Q: The target is an XRE family transcriptional regulator from Bacillota, possibly one domain of it: MYNNLEAEIARKKIKKPDIAEKIGRTYNTLNLKISGKYPFTYDEALIIHESFFPECDFKELFKKSDLKNVS

The starting binder is a nanobody, numbered sequentially along its chain: EVQLVESGGGVVQPGGSLRLSCAASGFTLGNYLMYWYRQAAGIERELIASIFFNGNTKYVDSVKGRFTISRDNSENTMYLQMNSLRAEDTGLYYCAKPRVDTVEEALRGDPSYYWGQGTLVTVSS

Modelled complex:
Amino acid sequence: MYNNLEAEIARKKIKKPDIAEKIGRTYNTLNLKISGKYPFTYDEALIIHESFFPECDFKELFKKSDLKNVS
Amino acid sequence: EVQLVESGGGVVQPGGSLRLSCAASGFTLGNYLMYWYRQAAGIERELIASIFFNGNTKYVDSVKGRFTISRDNSENTMYLQMNSLRAEDTGLYYCAKPRVDTVEEALRGDPSYYWGQGTLVTVSS
């Protein structure tokens, strides 16, 4: 779970479909990545940071707070 | 095996143009973040251009408007079109691919890169 990313999306009132479009993924796929079920590629994370959250520290924005998976 | 091979370097007069190529093997170039770096004698390698998997590009200020990064996915090749070349553009030009695939891998430490051998560009009057 990327709790800091979720918090910044909510704080800036950014629409998740716009994020999904920018990285070329579906809304559902984006949510699976934000929840930590699917990985963000490094490329995807850099695009999100530059396009929507350039003022945030990259490492803090993509800090993974809790890993939820099926393993 | 990931391999990167640069070509297209040469000697050119100031104001001239060159097109560099980076032929990739062992991966699909269009699916990954790719870089061009250059290294002048006596200084560290300098990032000059980036191309993201979605086609977005970034440039350092010193090359903006003069250099264009592009790719041809059918040939698995990245390009650097260099126009209006200056003496300070002289150096060894490298393409690079980050070794890490995910943001989690990148955040564990500084990412290492796959590098090509480099192609020499000399801009001289």

A: All structures and changes in binding here are computed predictions, unconfirmed by measurement.

Q: Is the L33N mutant, changed in CDR1, a better binder than the starting sequence?

A: No, it is predicted to be a far poorer one. Binder L33 rests against target D43 and hydrogen bonds to it through its own backbone. Asparagine is similar in size but polar. The mutant cannot be placed reliably on the target, so contacts do not explain the drop.

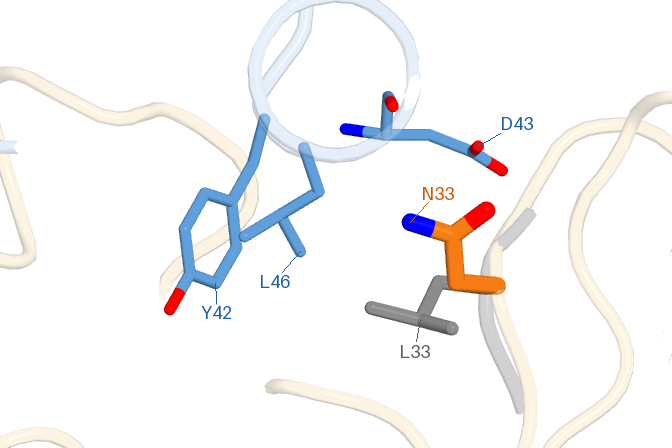
L33N is overlaid on the earlier design's pose, with the old side chain gray, the new one orange and target Y42, D43 and L46 blue. These views use one predicted model apiece and draw its polar contacts as dashes; some don't hold up in repeat predictions, and the text doesn't count them.

Q: How does the T102D substitution in CDR3 alter the interaction?

A: The predicted interaction is greatly diminished. Binder T102 lies against P39 in a target loop. The mutant's binding mode is uncertain, but trading threonine's methyl and hydroxyl for a charged group may be unfavorable beside a nonpolar proline ring.

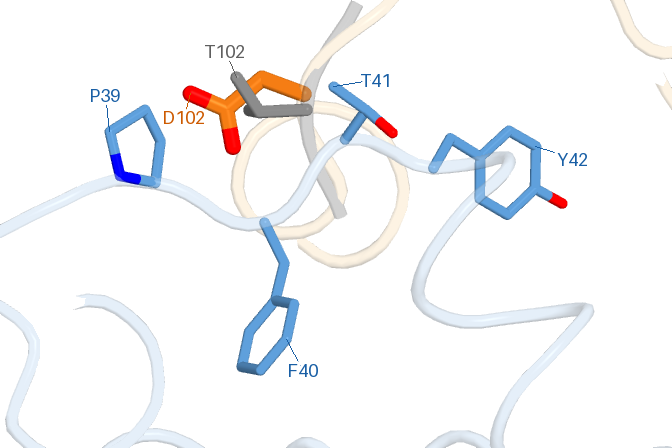
T102D is shown with target P39, F40, T41 and Y42.

Q: Classify the effect of P98Y with V100N on affinity: enhancing, neutral or detrimental?

A: Detrimental, by prediction. Both original CDR3 residues touch target Y42, as do binder A106 and P111. Disturbing this nonpolar cluster could be costly, but no dependable structure emerges, and the pair alone cannot show which substitution is responsible.

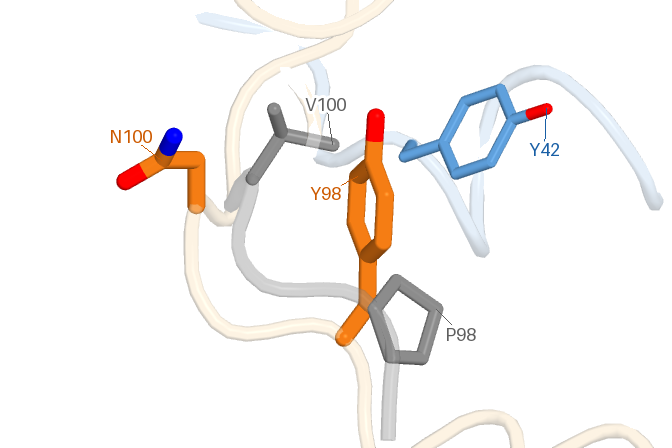
P98Y and V100N are shown with target Y42.

Q: Does V100N alone make a better binder?

A: No, it is predicted to bind more poorly, so it could account for the previous loss without P98Y. Where the asparagine sits is unresolved, but a polar amide is probably a poorer partner than valine for the ring of target Y42.

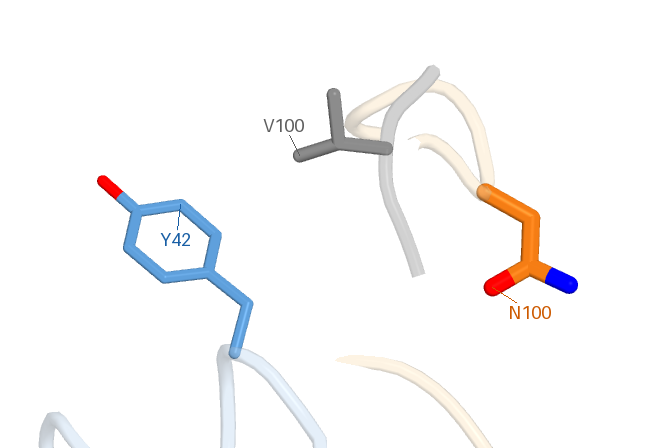
V100N is overlaid on the earlier design's pose beside target Y42.

Q: What does L33P do to the interaction?

A: It diminishes the modelled interaction. Proline restricts the backbone and lacks an amide hydrogen, so it might disrupt the backbone hydrogen bond from binder L33 to target D43. There is no trustworthy model of this complex to check that against, and the idea would not explain L33N.

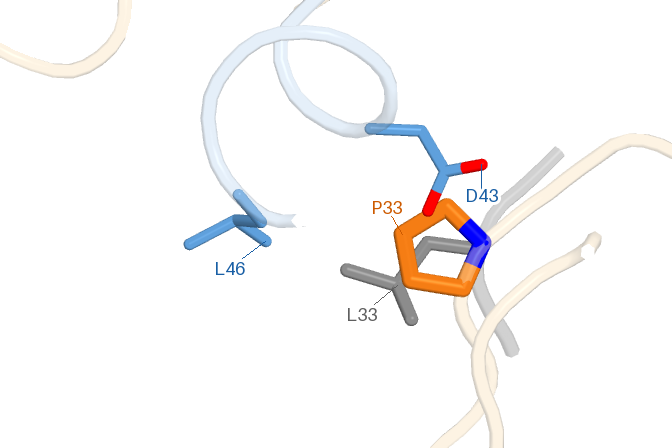
L33P is shown with target D43 and L46.

Q: How would you classify P98Y combined with T102D?

A: Strongly detrimental to predicted affinity. The pair replaces the binder residues touching target Y42 and P39, respectively, and the new contacts cannot be assigned. T102D alone already gives a large loss, so this says little about tyrosine at binder position 98.

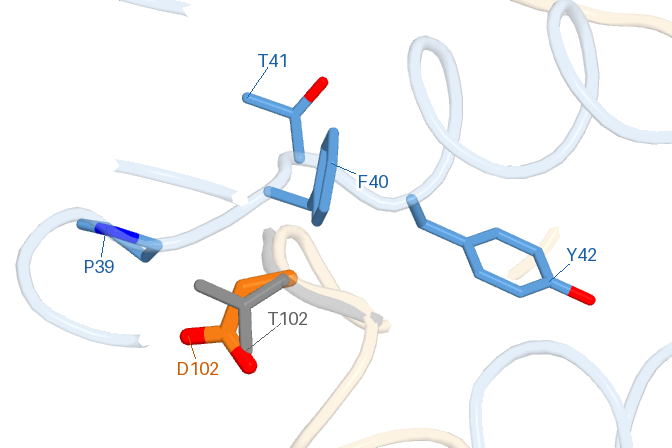
The T102D substitution of this pair is shown with target P39, F40, T41 and Y42.

Q: Is the D101E version, changed in CDR3, a better binder than the starting sequence?

A: Yes, it is predicted to be better, and it becomes the parent sequence. Either residue makes a backbone-to-backbone hydrogen bond with target Y42. Glutamate keeps the negative charge and reaches one carbon farther, but gains no contact that would explain the improvement.

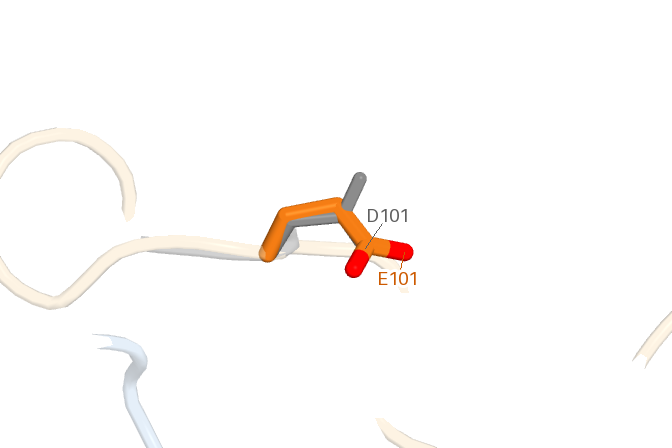
D101E is shown with no target residue close enough to be drawn.

Q: State how A106V alters the interaction.

A: The computed interaction is greatly diminished. Binder A106, in CDR3, sets its methyl group against target Y42. A branched valine may be too bulky there, although the mutant's placement is too uncertain to show any crowding.

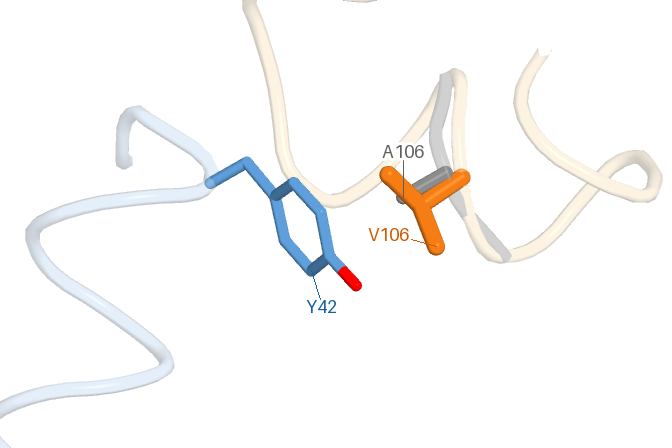
A106V is shown with target Y42.

Q: Is N56W, in CDR2, enhancing, neutral or detrimental?

A: Enhancing, in the prediction. Binder N56 only grazes target K22, whereas tryptophan lies against both K22 and S51. Its broad ring plausibly spans the gap between these helical positions and covers the hydrocarbon part of the lysine. The parent sequence now carries N56W and D101E.

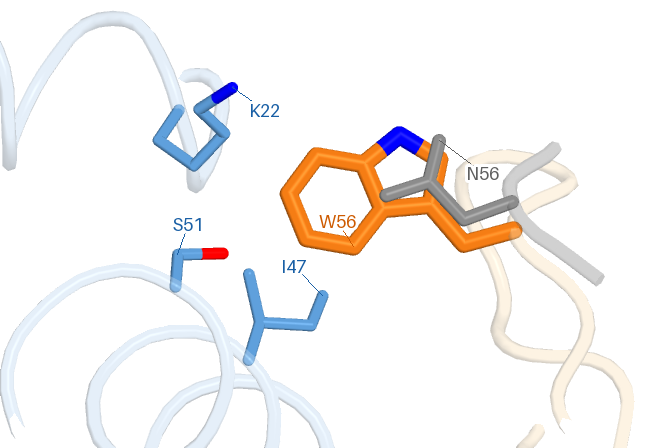
N56W is shown with target K22, I47 and S51.

Q: Does the P98L mutant bind better than this parent sequence?

A: No, it is expected to bind more poorly. Leucine still touches target Y42, and binder V103 gains contact with that residue. However, packing is lost between binder V100 and target Y42, binder K58 and target E50, and binder E104 and target K64. This suggests that leucine keeps the local contact at the expense of the wider fit.

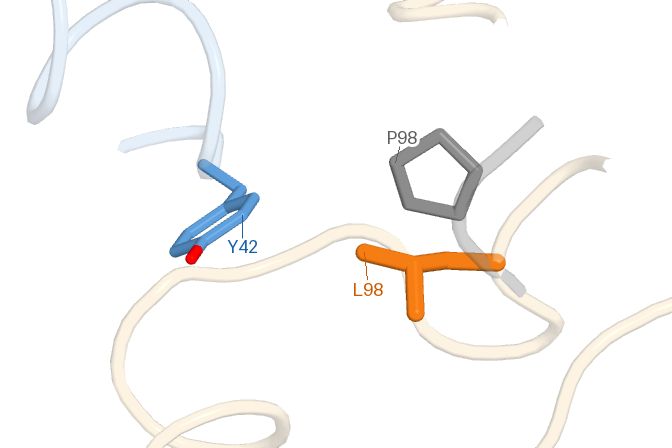
P98L is shown with target Y42.

Q: How does N54W, in CDR2, change the interaction?

A: The predicted interaction is much weaker. In the parent sequence, binder N54 only brushes target K22 and I47. The mutant has no well-defined bound arrangement, so the cause is unclear, but a light contact need not mean that a large ring will be useful there.

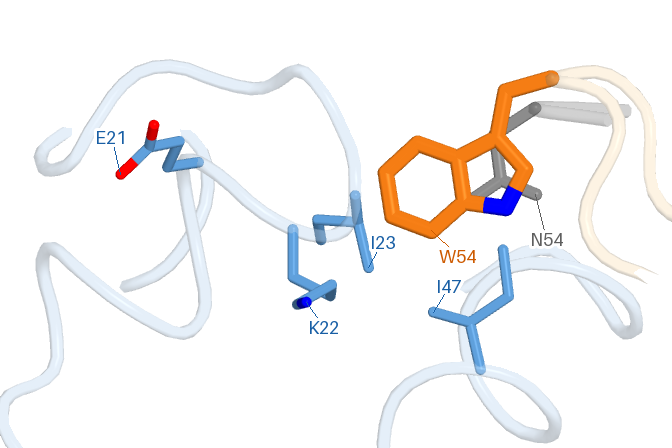
N54W is overlaid on the earlier design's pose near target E21, K22, I23 and I47.

Q: Classify A106V now that the parent sequence includes W56.

A: Detrimental to predicted affinity, though the drop is smaller than before. Valine keeps alanine's contact with target Y42, but binder V100 loses its own, and binder W56 comes away from target S51. The extra bulk may be accommodated only by displacing other parts of the binder.

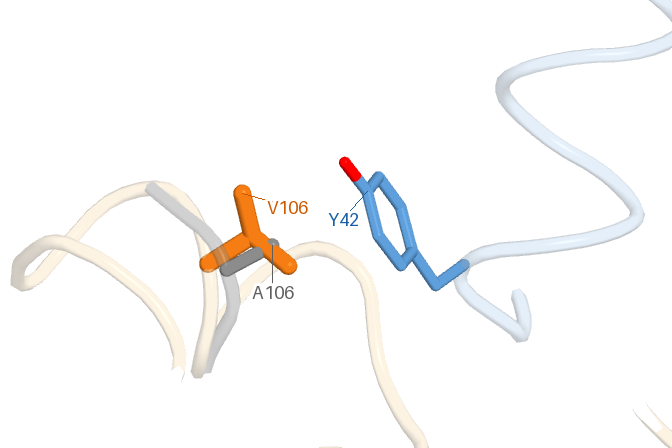
A106V is shown beside target Y42.

Q: Is the F53S version, changed in CDR2, a better binder than the parent sequence?

A: No, they are predicted to be on par, and F53 stays. Serine gives up the ring's packing against target D43 and I47, keeps the backbone hydrogen bond to D43 and adds one from its side chain. Binder W56 also loses its packing with target K22 and S51. The new polar bond may offset these losses.

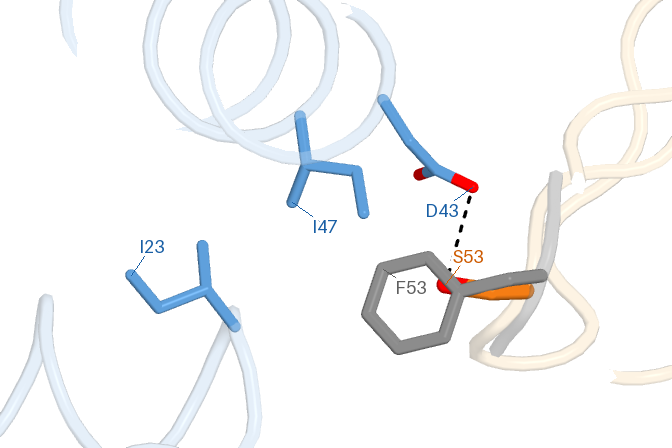
F53S is shown with target I23, D43 and I47.

Q: State what W56Q does to the interaction.

A: It leaves the modelled interaction about the same, and W56 is retained. Glutamine replaces the ring's packing against target K22 and S51 with glancing contacts to K22, I47, E50 and S51. Meanwhile, binder N54 gains a hydrogen bond to the backbone of target K22, which may compensate. An aromatic ring therefore seems optional at position 56.

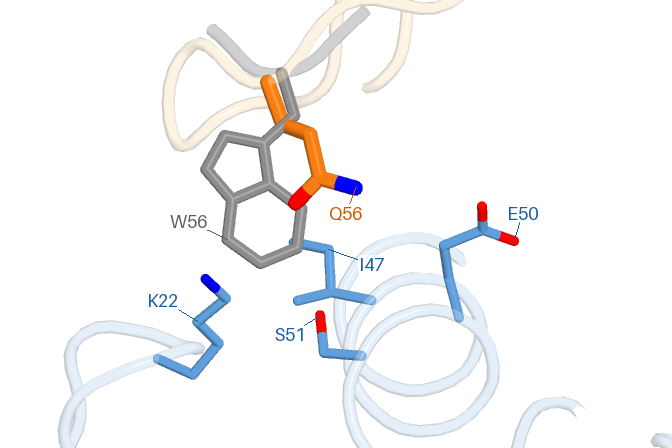
W56Q is shown with target K22, I47, E50 and S51.

Q: Does F52R, in CDR2, count as enhancing, neutral or detrimental?

A: Detrimental, as computed. Binder F52 lies against target D43, L46 and I47. Arginine forms salt bridges with D43 and E50 and still touches I47, but loses L46. Elsewhere, binder F53 gains contact with target E44, while binder W56 loses target S51. The charge pairs may not repay the lost nonpolar packing and the cost of stripping water from arginine.

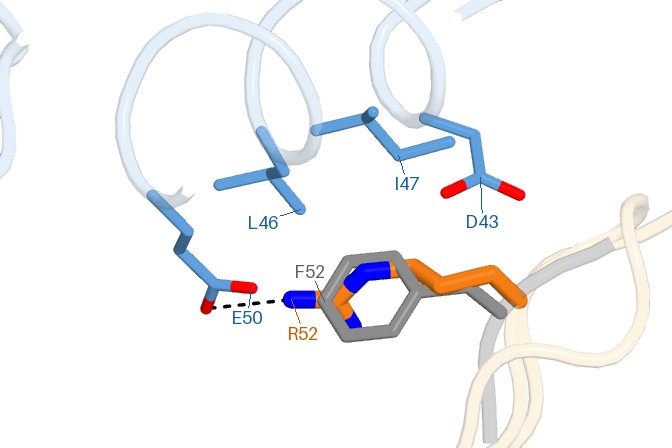
F52R is shown with target D43, L46, I47 and E50.

Q: Do T102D and A106V together make a better binder?

A: No, the prediction is a poorer binder. The new residues keep their respective contacts with target P39 and Y42, but binder W56 loses its packing with target K22, and binder L107 with target F58. Each substitution is unfavorable alone in earlier mutants, so both may contribute.

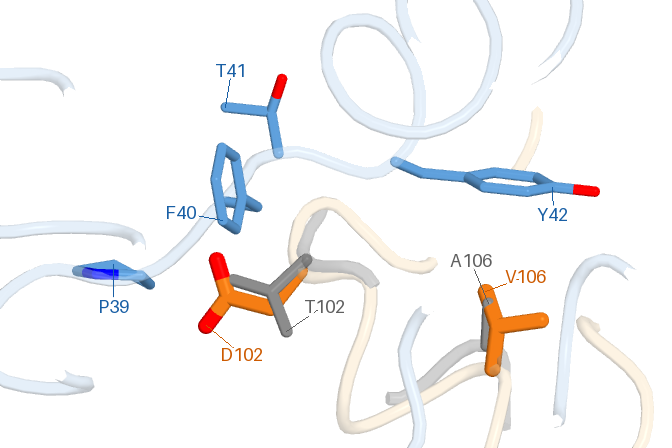
T102D and A106V are shown with target P39, F40, T41 and Y42.

Q: How do L33N and P98Y together alter the interaction?

A: The predicted interaction is enhanced, and both join the parent sequence. In the previous parent sequence, binder L33 touches target Y42. N33 lies against target D43 instead, keeping the existing backbone hydrogen bond and adding a bond to the backbone of D43. Binder Y98 retains proline's contact with target Y42 and also reaches L46.

CDR2 adjusts too: binder F52 exchanges target L46 for E50, F53 gains target E44, and N54 hydrogen bonds to the backbone of target K22. Binder T102 loses its contact with target P39.

Since L33N alone fares far worse in the starting sequence, the two substitutions may cooperate. However, P98Y never appears alone, and N56W and D101E are now present, so neither can take the credit.

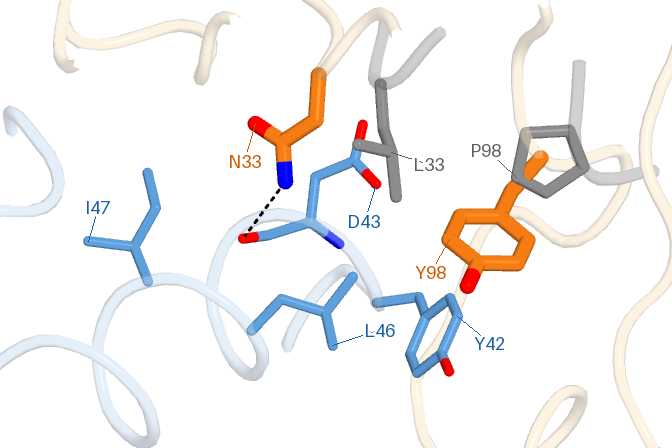
L33N and P98Y are shown with target Y42, D43, L46 and I47.

Q: Is the mutant with N54R and A106S a better binder than this parent sequence?

A: No, it is predicted to be far poorer. Arginine trades asparagine's hydrogen bond to the target K22 backbone for one to the E21 backbone, and lies against target I23 and G24 instead of I47. Binder S106 still touches target Y42. Farther away, binder W56, V103 and L107 lose packing with target S51, Y42 and F58, respectively. The fit appears to loosen in both CDR2 and CDR3, but the two substitutions' effects cannot be separated.

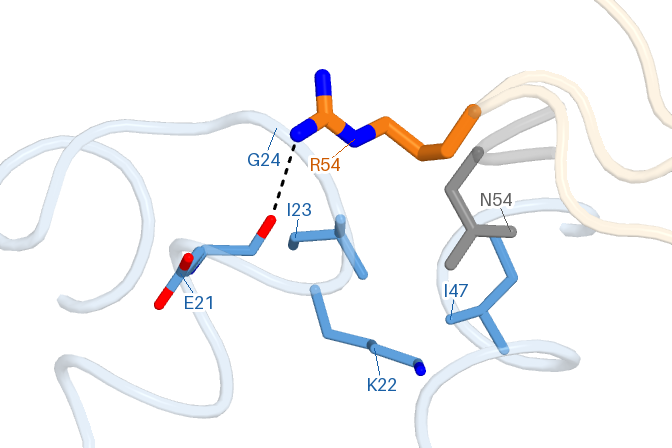
The N54R substitution of this pair is shown with target E21, K22, I23, G24 and I47.

Q: Which design comes out best overall?

A: The one carrying L33N, N56W, P98Y and D101E. It is predicted to bind far better than the starting sequence, with moderate confidence in its modelled interface.

Its sequence is: EVQLVESGGGVVQPGGSLRLSCAASGFTLGNYNMYWYRQAAGIERELIASIFFNGWTKYVDSVKGRFTISRDNSENTMYLQMNSLRAEDTGLYYCAKYRVETVEEALRGDPSYYWGQGTLVTVSS

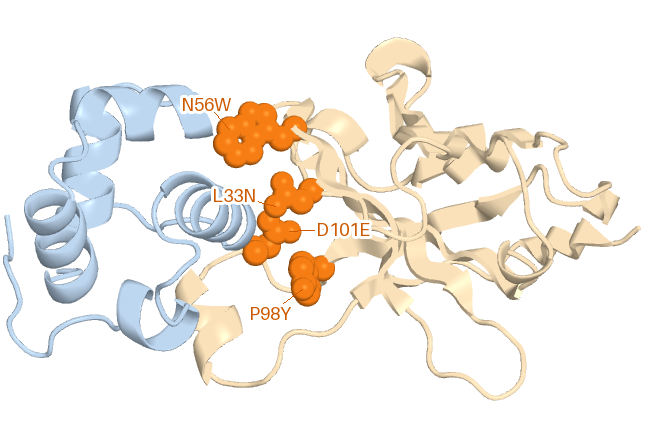
The whole final complex is shown with the target pale blue, the binder pale orange and the side chains that differ from the start as orange spheres.

Q: What does this target want from a binder?

A: The predictions favor a CDR3 that surrounds target Y42 with largely nonpolar side chains: Y98, V100, V103, a small A106 and P111. The backbones of binder E101 and V103 hydrogen bond to those of target Y42 and F40, and glutamate is preferred over aspartate at 101 for reasons the contacts do not reveal. Binder V103 and L107 cover target F58 and F62, while binder K58 and E104 form salt bridges with target E50 and K64, although no mutant tests these four positions.

Along the target helix running through D43, I47 and E50, the predictions favor phenylalanine at binder position 52 and a compact asparagine at 54, which also reaches the backbone of target K22. Binder position 53 accepts phenylalanine or serine, and 56 accepts tryptophan or glutamine. Asparagine at 33, hydrogen bonded to target D43, is favored only in the design that also has W56, Y98 and E101.

They argue against valine at 106, asparagine at 100, aspartate at 102, leucine at 98, proline at 33, tryptophan at 54 and the N54R and A106S pair. They also disfavor arginine at 52 despite its salt bridges, so a new contact is best judged together with what it displaces across the interface.